# Mutating a minibinder against RNA polymerase subunit sigma-24

Target, RNA polymerase subunit sigma-24 from the Parcubacteria group: MNDQVLPILIKRSREGDTDAFRCIFERLNDRLFQYARAHTVARDDALDIVQDTFIDIWKSLNGFAYRSDEAFYGFVFVILKRKIARYRRINAIRASLPFNEKIANEASYEIEREDYRFVMKALERLATDYQELLKLRYWSDMSFAEIALVMNITEGTAKVRHHRALQKLKDYTANVYEQ

Starting binder: SSSDELDAILRIIARLFRRLMRAKRRGGSDEEIDALMKKILKAMLLFVYISENGATDAQREKINEYFDQFMAL

This is the structural model for those sequences.
């Protein structure tokens, strides 16, 4: 089932074949979830964002002209990033409310999430473009060709940015001043 | 102590690199290799976070060697 060529699955999905679309979902789900998870506080929010993304992919397939797998992943991630941007705007608005929702959410968080939060805090040492590249590469398992399409840069620029992101993390650890 | 935690993380990174090299030598799947690379990156990021409380010169030198190894992959 998962061995079918992506353009065939897209064509069949446009024709209303929900089994073909399920195959697309199975290929993409982990990549999308790992990316959304890196941009959300609660796991359930990441699951909701991914679900909403697949609904929009389904609705948008008629307008997508297949040129390559990389172009399809770019199309998919544009939709995902728009949903994440909406999520972040809504959470910024709710964060301004006076009730203690923030404290209640932190109190309900599982302790076994500590390593995840620490890893995300380490990424915050990098400029946004470097963070984005590492998330696409290591949480979404994208190739540099796919990253190039998603970020609207050349593949060569994606490779250089990847190397620089790692170098900046290395330099950060080497240059942390002893107190 | 955070110094003991950093040493433990460095030992984990070393073990993961050995597993990665062994998997590459025996022709392991792309999925297995990618999973190990993700674990190594995440462990290095955990080191970066915890080392903000201080790291010895030896610990900093070792993590820099691991970053060099990772960038060479």
């Amino acid at each position: 089932m998962n061995d079918q060529v992506l353009p065939i699955l897209i064509k069949r999905s446009r024709e209303g074949d929900t089994d073909a679309f399920r195959c697309i979902f199975e290929r993409l789900n982990d990549r999308l979830f790992q990316y959304a998870r890196a941009h959300t506080v609660a796991r359930d929010d990441a699951l909701d964002i991914v679900q909403d993304t697949f609904i929009d992919i389904w609705k948008s397939l008629n307008g997508f002209a297949y040129r390559s797998d990389e172009a399809f992943y770019g199309f998919v991630f544009v939709i995902l990033k728009r949903k994440i941007a909406r999520y972040r705007r809504i959470n910024a608005i709710r964060a301004s409310l006076p009730f203690n929702e923030k404290i209640a959410n932190e109190a309900s968080y599982e302790i076994e999430r500590e390593d995840y939060r620490f890893v995300m805090k380490a990424l915050e040492r990098l400029a946004t473009d470097y963070q984005e590249l590492l998330k696409l590469r290591y949480w979404s398992d994208m190739s540099f060709a796919e990253i190039a399409l998603v970020m609207n840069i050349t593949e060569g620029t994606a490779k250089v940015r990847h190397h620089r992101a790692l170098q900046k993390l290395k330099d950060y650890t080497a240059n942390v001043y002893e107190q | 102590s955070s110094s003991d935690e950093l040493d433990a993380i460095l030992r984990i990174i070393a073990r993961l690199f050995r597993r990665l090299m062994r998997a590459k030598r025996r022709g392991g799947s792309d999925e297995e290799i990618d999973a190990l690379m993700k674990k190594i990156l995440k462990a290095m990021l955990l080191f970066v976070y915890i080392s903000e409380n201080g790291a010895t010169d030896a610990q900093r030198e070792k993590i820099n060697e691991y970053f060099d190894q990772f960038m060479a992959l």

Binding was never measured, and every structure and outcome below is a computational prediction.

Mutant 1. The starting binder served as the first template and received L45E and V48A, both in helix 2. L45 had nestled among target V119, A122, L123 and L169, and V48 against target A122, Y172 and T173. The model suggested that the pair greatly hindered recognition, and the template was kept. No reliable complex emerged. Burying a charge in this hydrophobic patch while trimming a neighbouring side chain was probably costly.

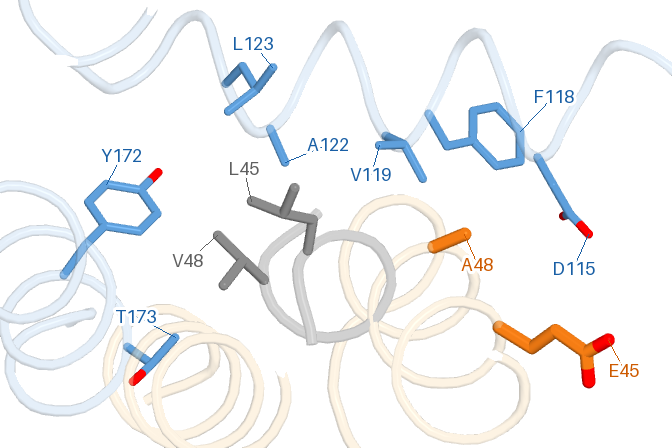
L45E and V48A overlaid on the template's pose near target V119, A122, L123 and Y172, with old side chains gray, new ones orange and target residues blue. The close-ups each come from a single predicted structure, whose polar contacts are dashed; some don't hold up in repeat predictions, and the text doesn't count them.

Mutant 2. A8S altered a helix 1 residue with no lasting target contact. N64Q lengthened a helix 3 residue that had touched target K170 and hydrogen-bonded to target T173. The predicted call was enhanced binding, and this became the template. Q64 gave up the hydrogen bond but lay against target K170 and A174, while S8 stayed out of contact. Glutamine's longer reach may have helped, although neither mutation was tested alone.

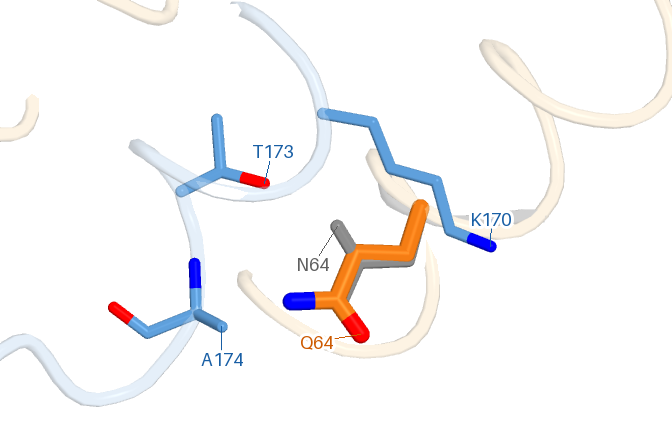
N64Q beside target K170, T173 and A174, with the old binder overlaid on the new pose.

Mutant 3. I12F enlarged a non-contacting residue in helix 1, and L45I reshaped the leucine in the target's hydrophobic patch. In summary, the pair was a predicted setback and was dropped. F12 found no partner, and both I45 and binder V48 lost touch with target A122. Isoleucine branches closer to the backbone than leucine and may have filled the patch less well.

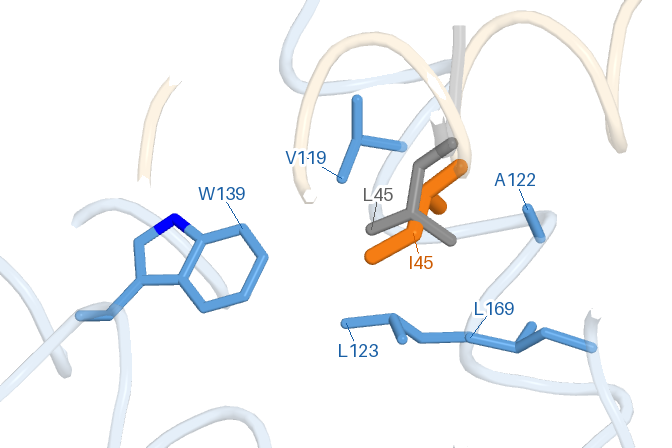
L45I among target V119, A122, L123 and L169.

Mutant 4. F47V shrank a helix 2 residue that lacked a consistent partner, and D68E extended the helix 3 residue salt-bridged to target K170. In the computational screen, binding was predicted to stay about the same, so the template stood. V47 remained out of contact and E68 preserved the bridge, suggesting that either acid could serve that lysine.

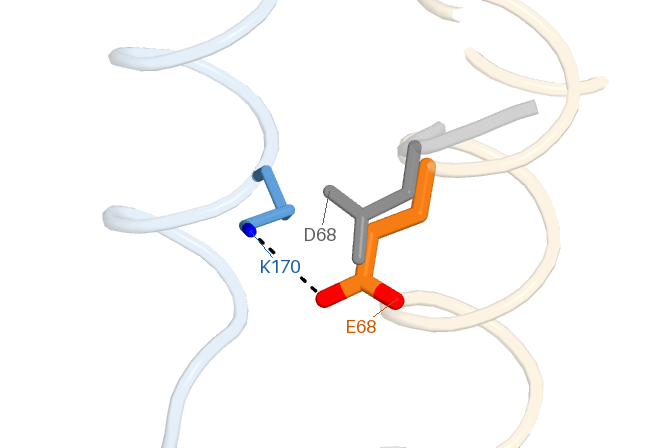
D68E next to target K170.

Mutant 5. E5R and R19E reversed charges at non-contacting positions in helix 1, while L41I altered a helix 2 residue resting on target Y138. This variant was predicted to bind more tightly than the template and replaced it. R5 formed a salt bridge with target D115, I41 stayed on Y138, and E19 made no contact. Binder R15 also paired with target E110, and binder L46 and F47 reached target I111 and T173, respectively. Drawing helix 1 toward acidic target residues plausibly helped, but the credit belonged to the three mutations together.

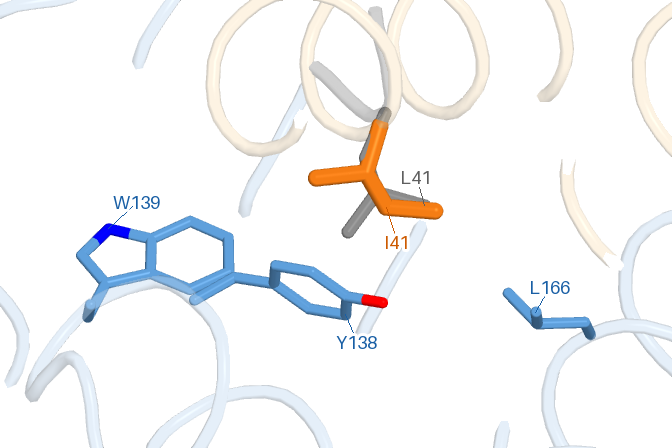
L41I near target Y138, W139 and L166.

Mutant 6. K38L and E52D changed helix 2. K38 had leaned on target Y138 and formed a salt bridge with target D141, while E52 had bridged to target R125. With these mutations the binder was expected to bind far less strongly, and they were discarded. L38 retained Y138 but could not pair with D141, which now lay near the like charge of binder D34. Since D52 kept its bridge, losing the lysine's charge seemed the likelier cause.

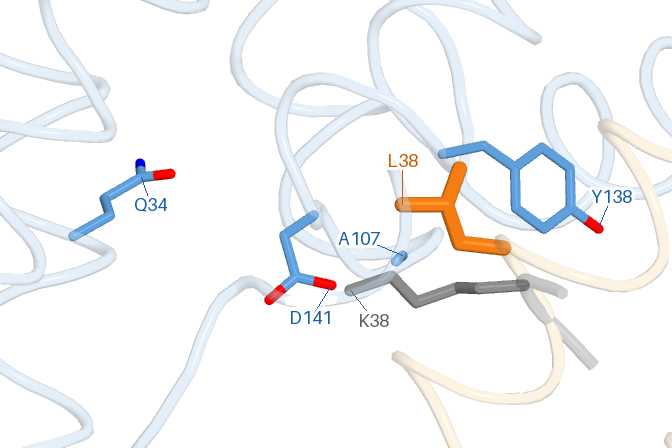
K38L beside target Y138 and D141.

Mutant 7. R60D and F67H changed helix 3. R60 had rested on target T173 and hydrogen-bonded to its backbone, and F67 had covered target L169 and K170. The model suggested severely hindered recognition, so neither was kept. The binder could not be placed with confidence. Aspartate cannot donate arginine's hydrogen bond, and histidine offers a smaller, more polar ring, so either could have been responsible.

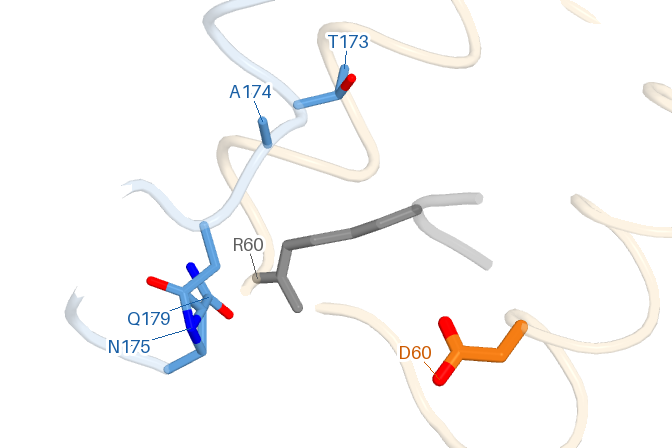
R60D overlaid on the template's pose near target T173, A174 and N175.

Mutant 8. R15M removed the helix 1 charge paired with target E110, and L45Y put an aromatic ring into the patch around target V119, L123 and L169. The predicted call was sharply reduced binding, and the template stayed. No dependable binding mode was found. Tyrosine may have been too bulky, consistent with a site shaped for leucine, though the missing arginine could also have contributed.

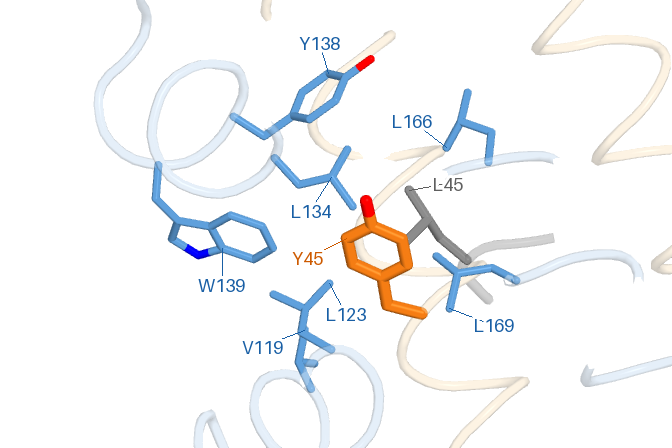
L45Y among target V119, L123, L166 and L169.

Mutant 9. M37W and Y49W introduced tryptophans into helix 2. M37 had only grazed target R137 and Y138, whereas Y49 had lain against target F118 and K121. The pair amounted to a large predicted setback and was rejected. W37 made no lasting contact, and W49 traded F118 for target A122. The binder shifted, breaking the salt bridges of its R5 and R15, perhaps because the larger ring at 49 did not fit the original arrangement.

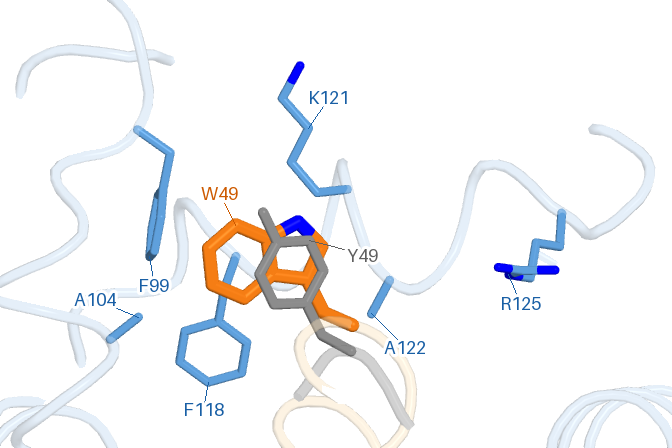
Y49W near target F118, K121 and A122.

Mutant 10. R60E and F67L revisited the binder residues that held target T173 and target L169 and K170, respectively. The screen predicted much weaker binding, and the template was retained. Again the model found no trustworthy complex. A longer acid at 60 and a nonpolar residue at 67 were evidently not enough, suggesting that the arginine, the phenyl ring or both were needed.

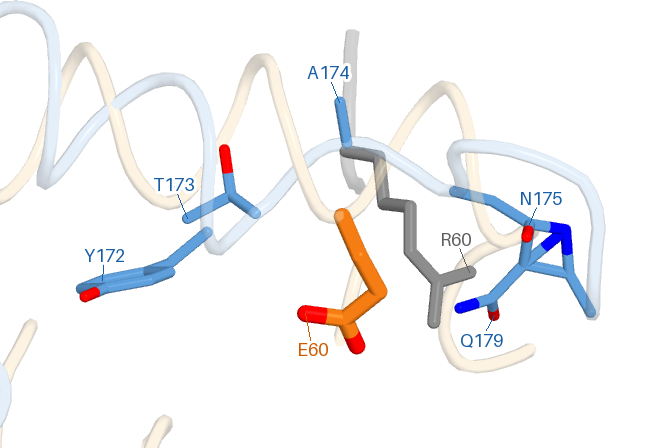
R60E overlaid on the template's pose near target T173, A174 and N175.

Mutant 11. I12L, I41T and A55I came together. I12 had brushed target E110, I41 had sat on target Y138, and A55 lay in a loop without target contacts. The variant was predicted to bind far less tightly than the template and was set aside. L12 settled against E110, which lost its bridge to binder R15, and I55 skimmed target T173 and V176 through E178. T41 still met Y138, but a small polar side chain probably covered that ring poorly.

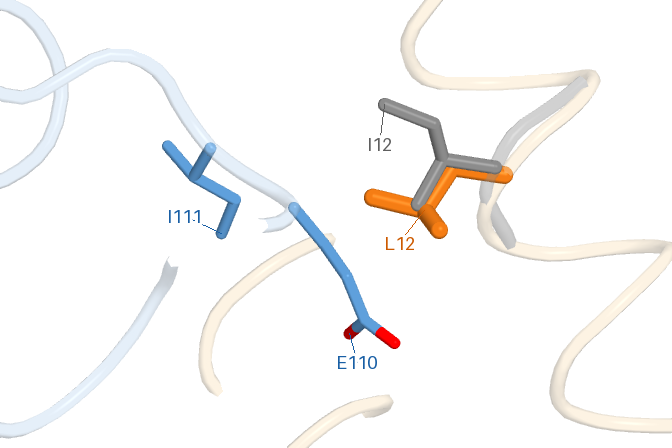
I12L beside target E110 and I111.

Mutant 12. R5L, L46A and F47H replaced the arginine bridged to target D115, the leucine against target I111, D115 and F118, and the phenylalanine on target T173. So mutated, the binder was expected to bind much more weakly, and the template remained. In a shifted pose, L5 touched target S108, A46 only grazed target F118 and V119, and H47 lost contact. Since valine had been tolerated at 47 earlier, the lost charge at 5 and lost bulk at 46 were the stronger suspects.

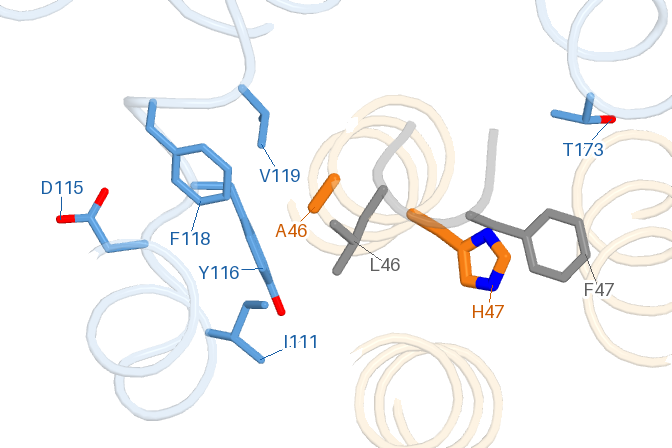
L46A and F47H near target I111, D115, F118 and T173.

Mutant 13. S51T enlarged a helix 2 serine that had brushed target T173, and E52Q neutralized the salt-bridge partner of target R125. The model suggested that the pair hindered recognition, and it was not adopted. T51 had no regular contact, and Q52 only skimmed target R125 and Y172. Glutamine resembles glutamate in shape, so the missing charge probably mattered.

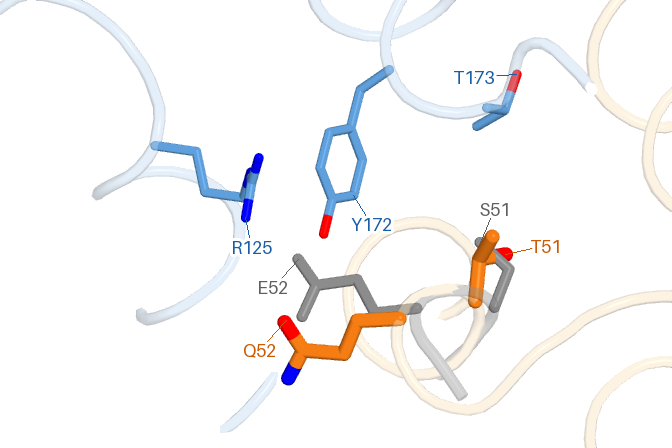
E52Q and S51T near target R125, Y172 and T173.

Mutant 14. K42E reversed the charge of a helix 2 lysine lying along target V119 and W139, and S51W added bulk beside target T173. The predicted call was greatly reduced binding, so both were dropped. E42 hydrogen-bonded to W139 but left V119, while W51 met target Y172. Binder F47 lost its contact with T173, and binder R60 its hydrogen bond there. The new interactions apparently could not repay these losses.

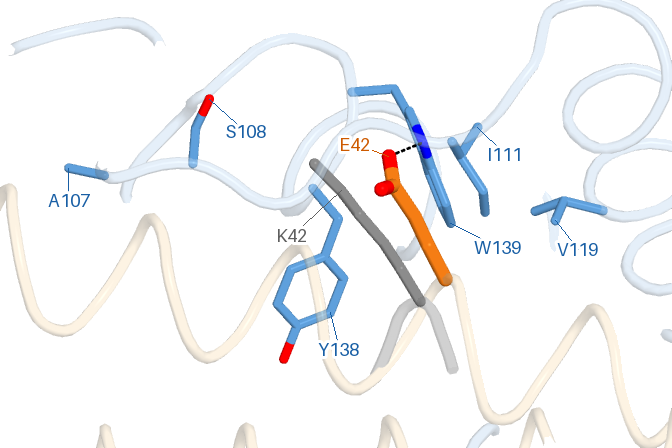
K42E near target V119, Y138 and W139.

Mutant 15. I41V, Y49W and D68E altered the binder residues facing target Y138, target F118 and K121, and target K170, respectively. The result was a predicted setback, and the template was unchanged. V41 and E68 kept their partners, but W49 left F118 for target F99. The binder shifted again, and its R5 exchanged target D115 for target E101. Both mutants carrying W49 had moved and lost F118 at that position, implicating the tryptophan.

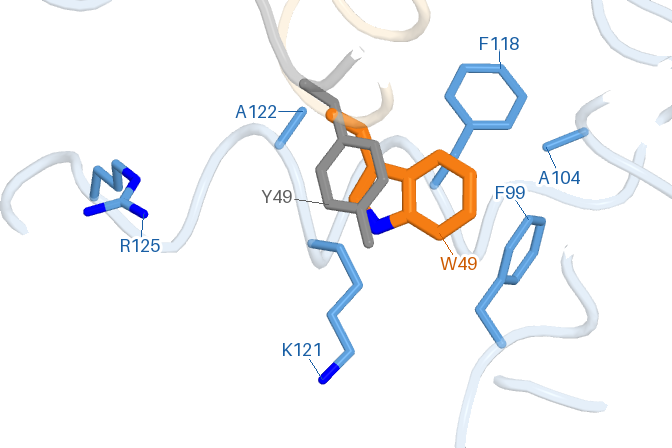
Y49W near target F99, F118 and K121.

Mutant 16. K39V and A43W changed helix 2 residues that had only lightly touched target A107 and I111, respectively. The screen predicted stronger binding, and this became the template. V39 merely brushed target Y109, but W43 lay against target Y109 and I111 and hydrogen-bonded to the Y109 backbone. Binder R15 moved from target E110 to Y109, so its salt bridge seemed dispensable. Tryptophan's broad ring and NH group probably suited this underused surface, although A43W was not tested alone.

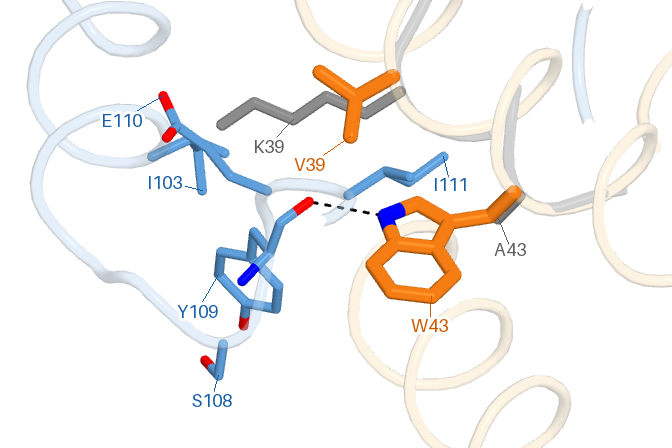
A43W and K39V near target Y109, E110 and I111, with the old binder overlaid on the new pose.

Mutant 17. L36S changed a non-contacting residue in helix 2, and Y49T shrank the tyrosine against target F118 and K121. The variant was expected to bind about as well as the template and was not carried forward. S36 stayed out of contact. T49 kept both partners and hydrogen-bonded to the backbone of target F118 and A122, while binder I50 also reached F118. Position 49 thus seemed to accept a smaller residue more readily than a larger one.

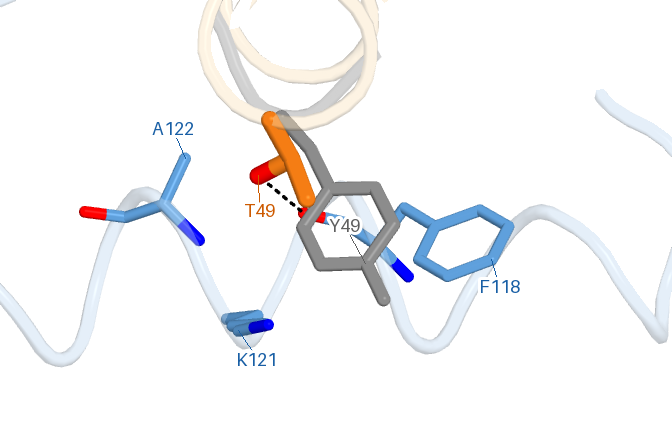
Y49T beside target F118, K121 and A122.

The best design was mutant 16, which carried E5R, A8S, R19E, K39V, L41I, A43W and N64Q. Its interface was modelled with confidence, and it was predicted to bind far better than the starting binder.

Final binder: SSSDRLDSILRIIARLFRELMRAKRRGGSDEEIDALMKVIIKWMLLFVYISENGATDAQREKIQEYFDQFMAL

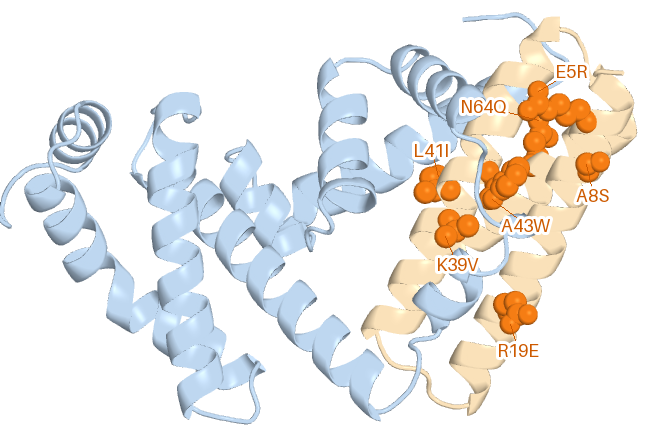
The final complex, with the target pale blue, the binder pale orange and side chains that differ from the start as orange spheres.

The predictions favored a hydrophobic centre on helix 2, with leucine at binder position 45 against target V119, A122, L123 and L169. Around it, they favored leucine at 46 and tyrosine or threonine at 49 against target F118, isoleucine at 41 on target Y138, lysine at 42 along target W139, and tryptophan at 43 against target Y109 and I111. On helix 3, the preferred residues were R60 at the backbone of target T173, with Q64 and F67 against target K170. Complementary charges lined the edges: binder R5 with target D115, binder K38 with target D141, binder E52 with target R125, and either acid at 68 with target K170.

Because mutations always came in groups, these single-position preferences remained inferences. The predictions argued against charge, extra bulk or early branching at 45, small residues at 41 or 46, tryptophan at 49, acids at 42 or 60, replacing F67, and neutralizing binder positions 5, 38 or 52.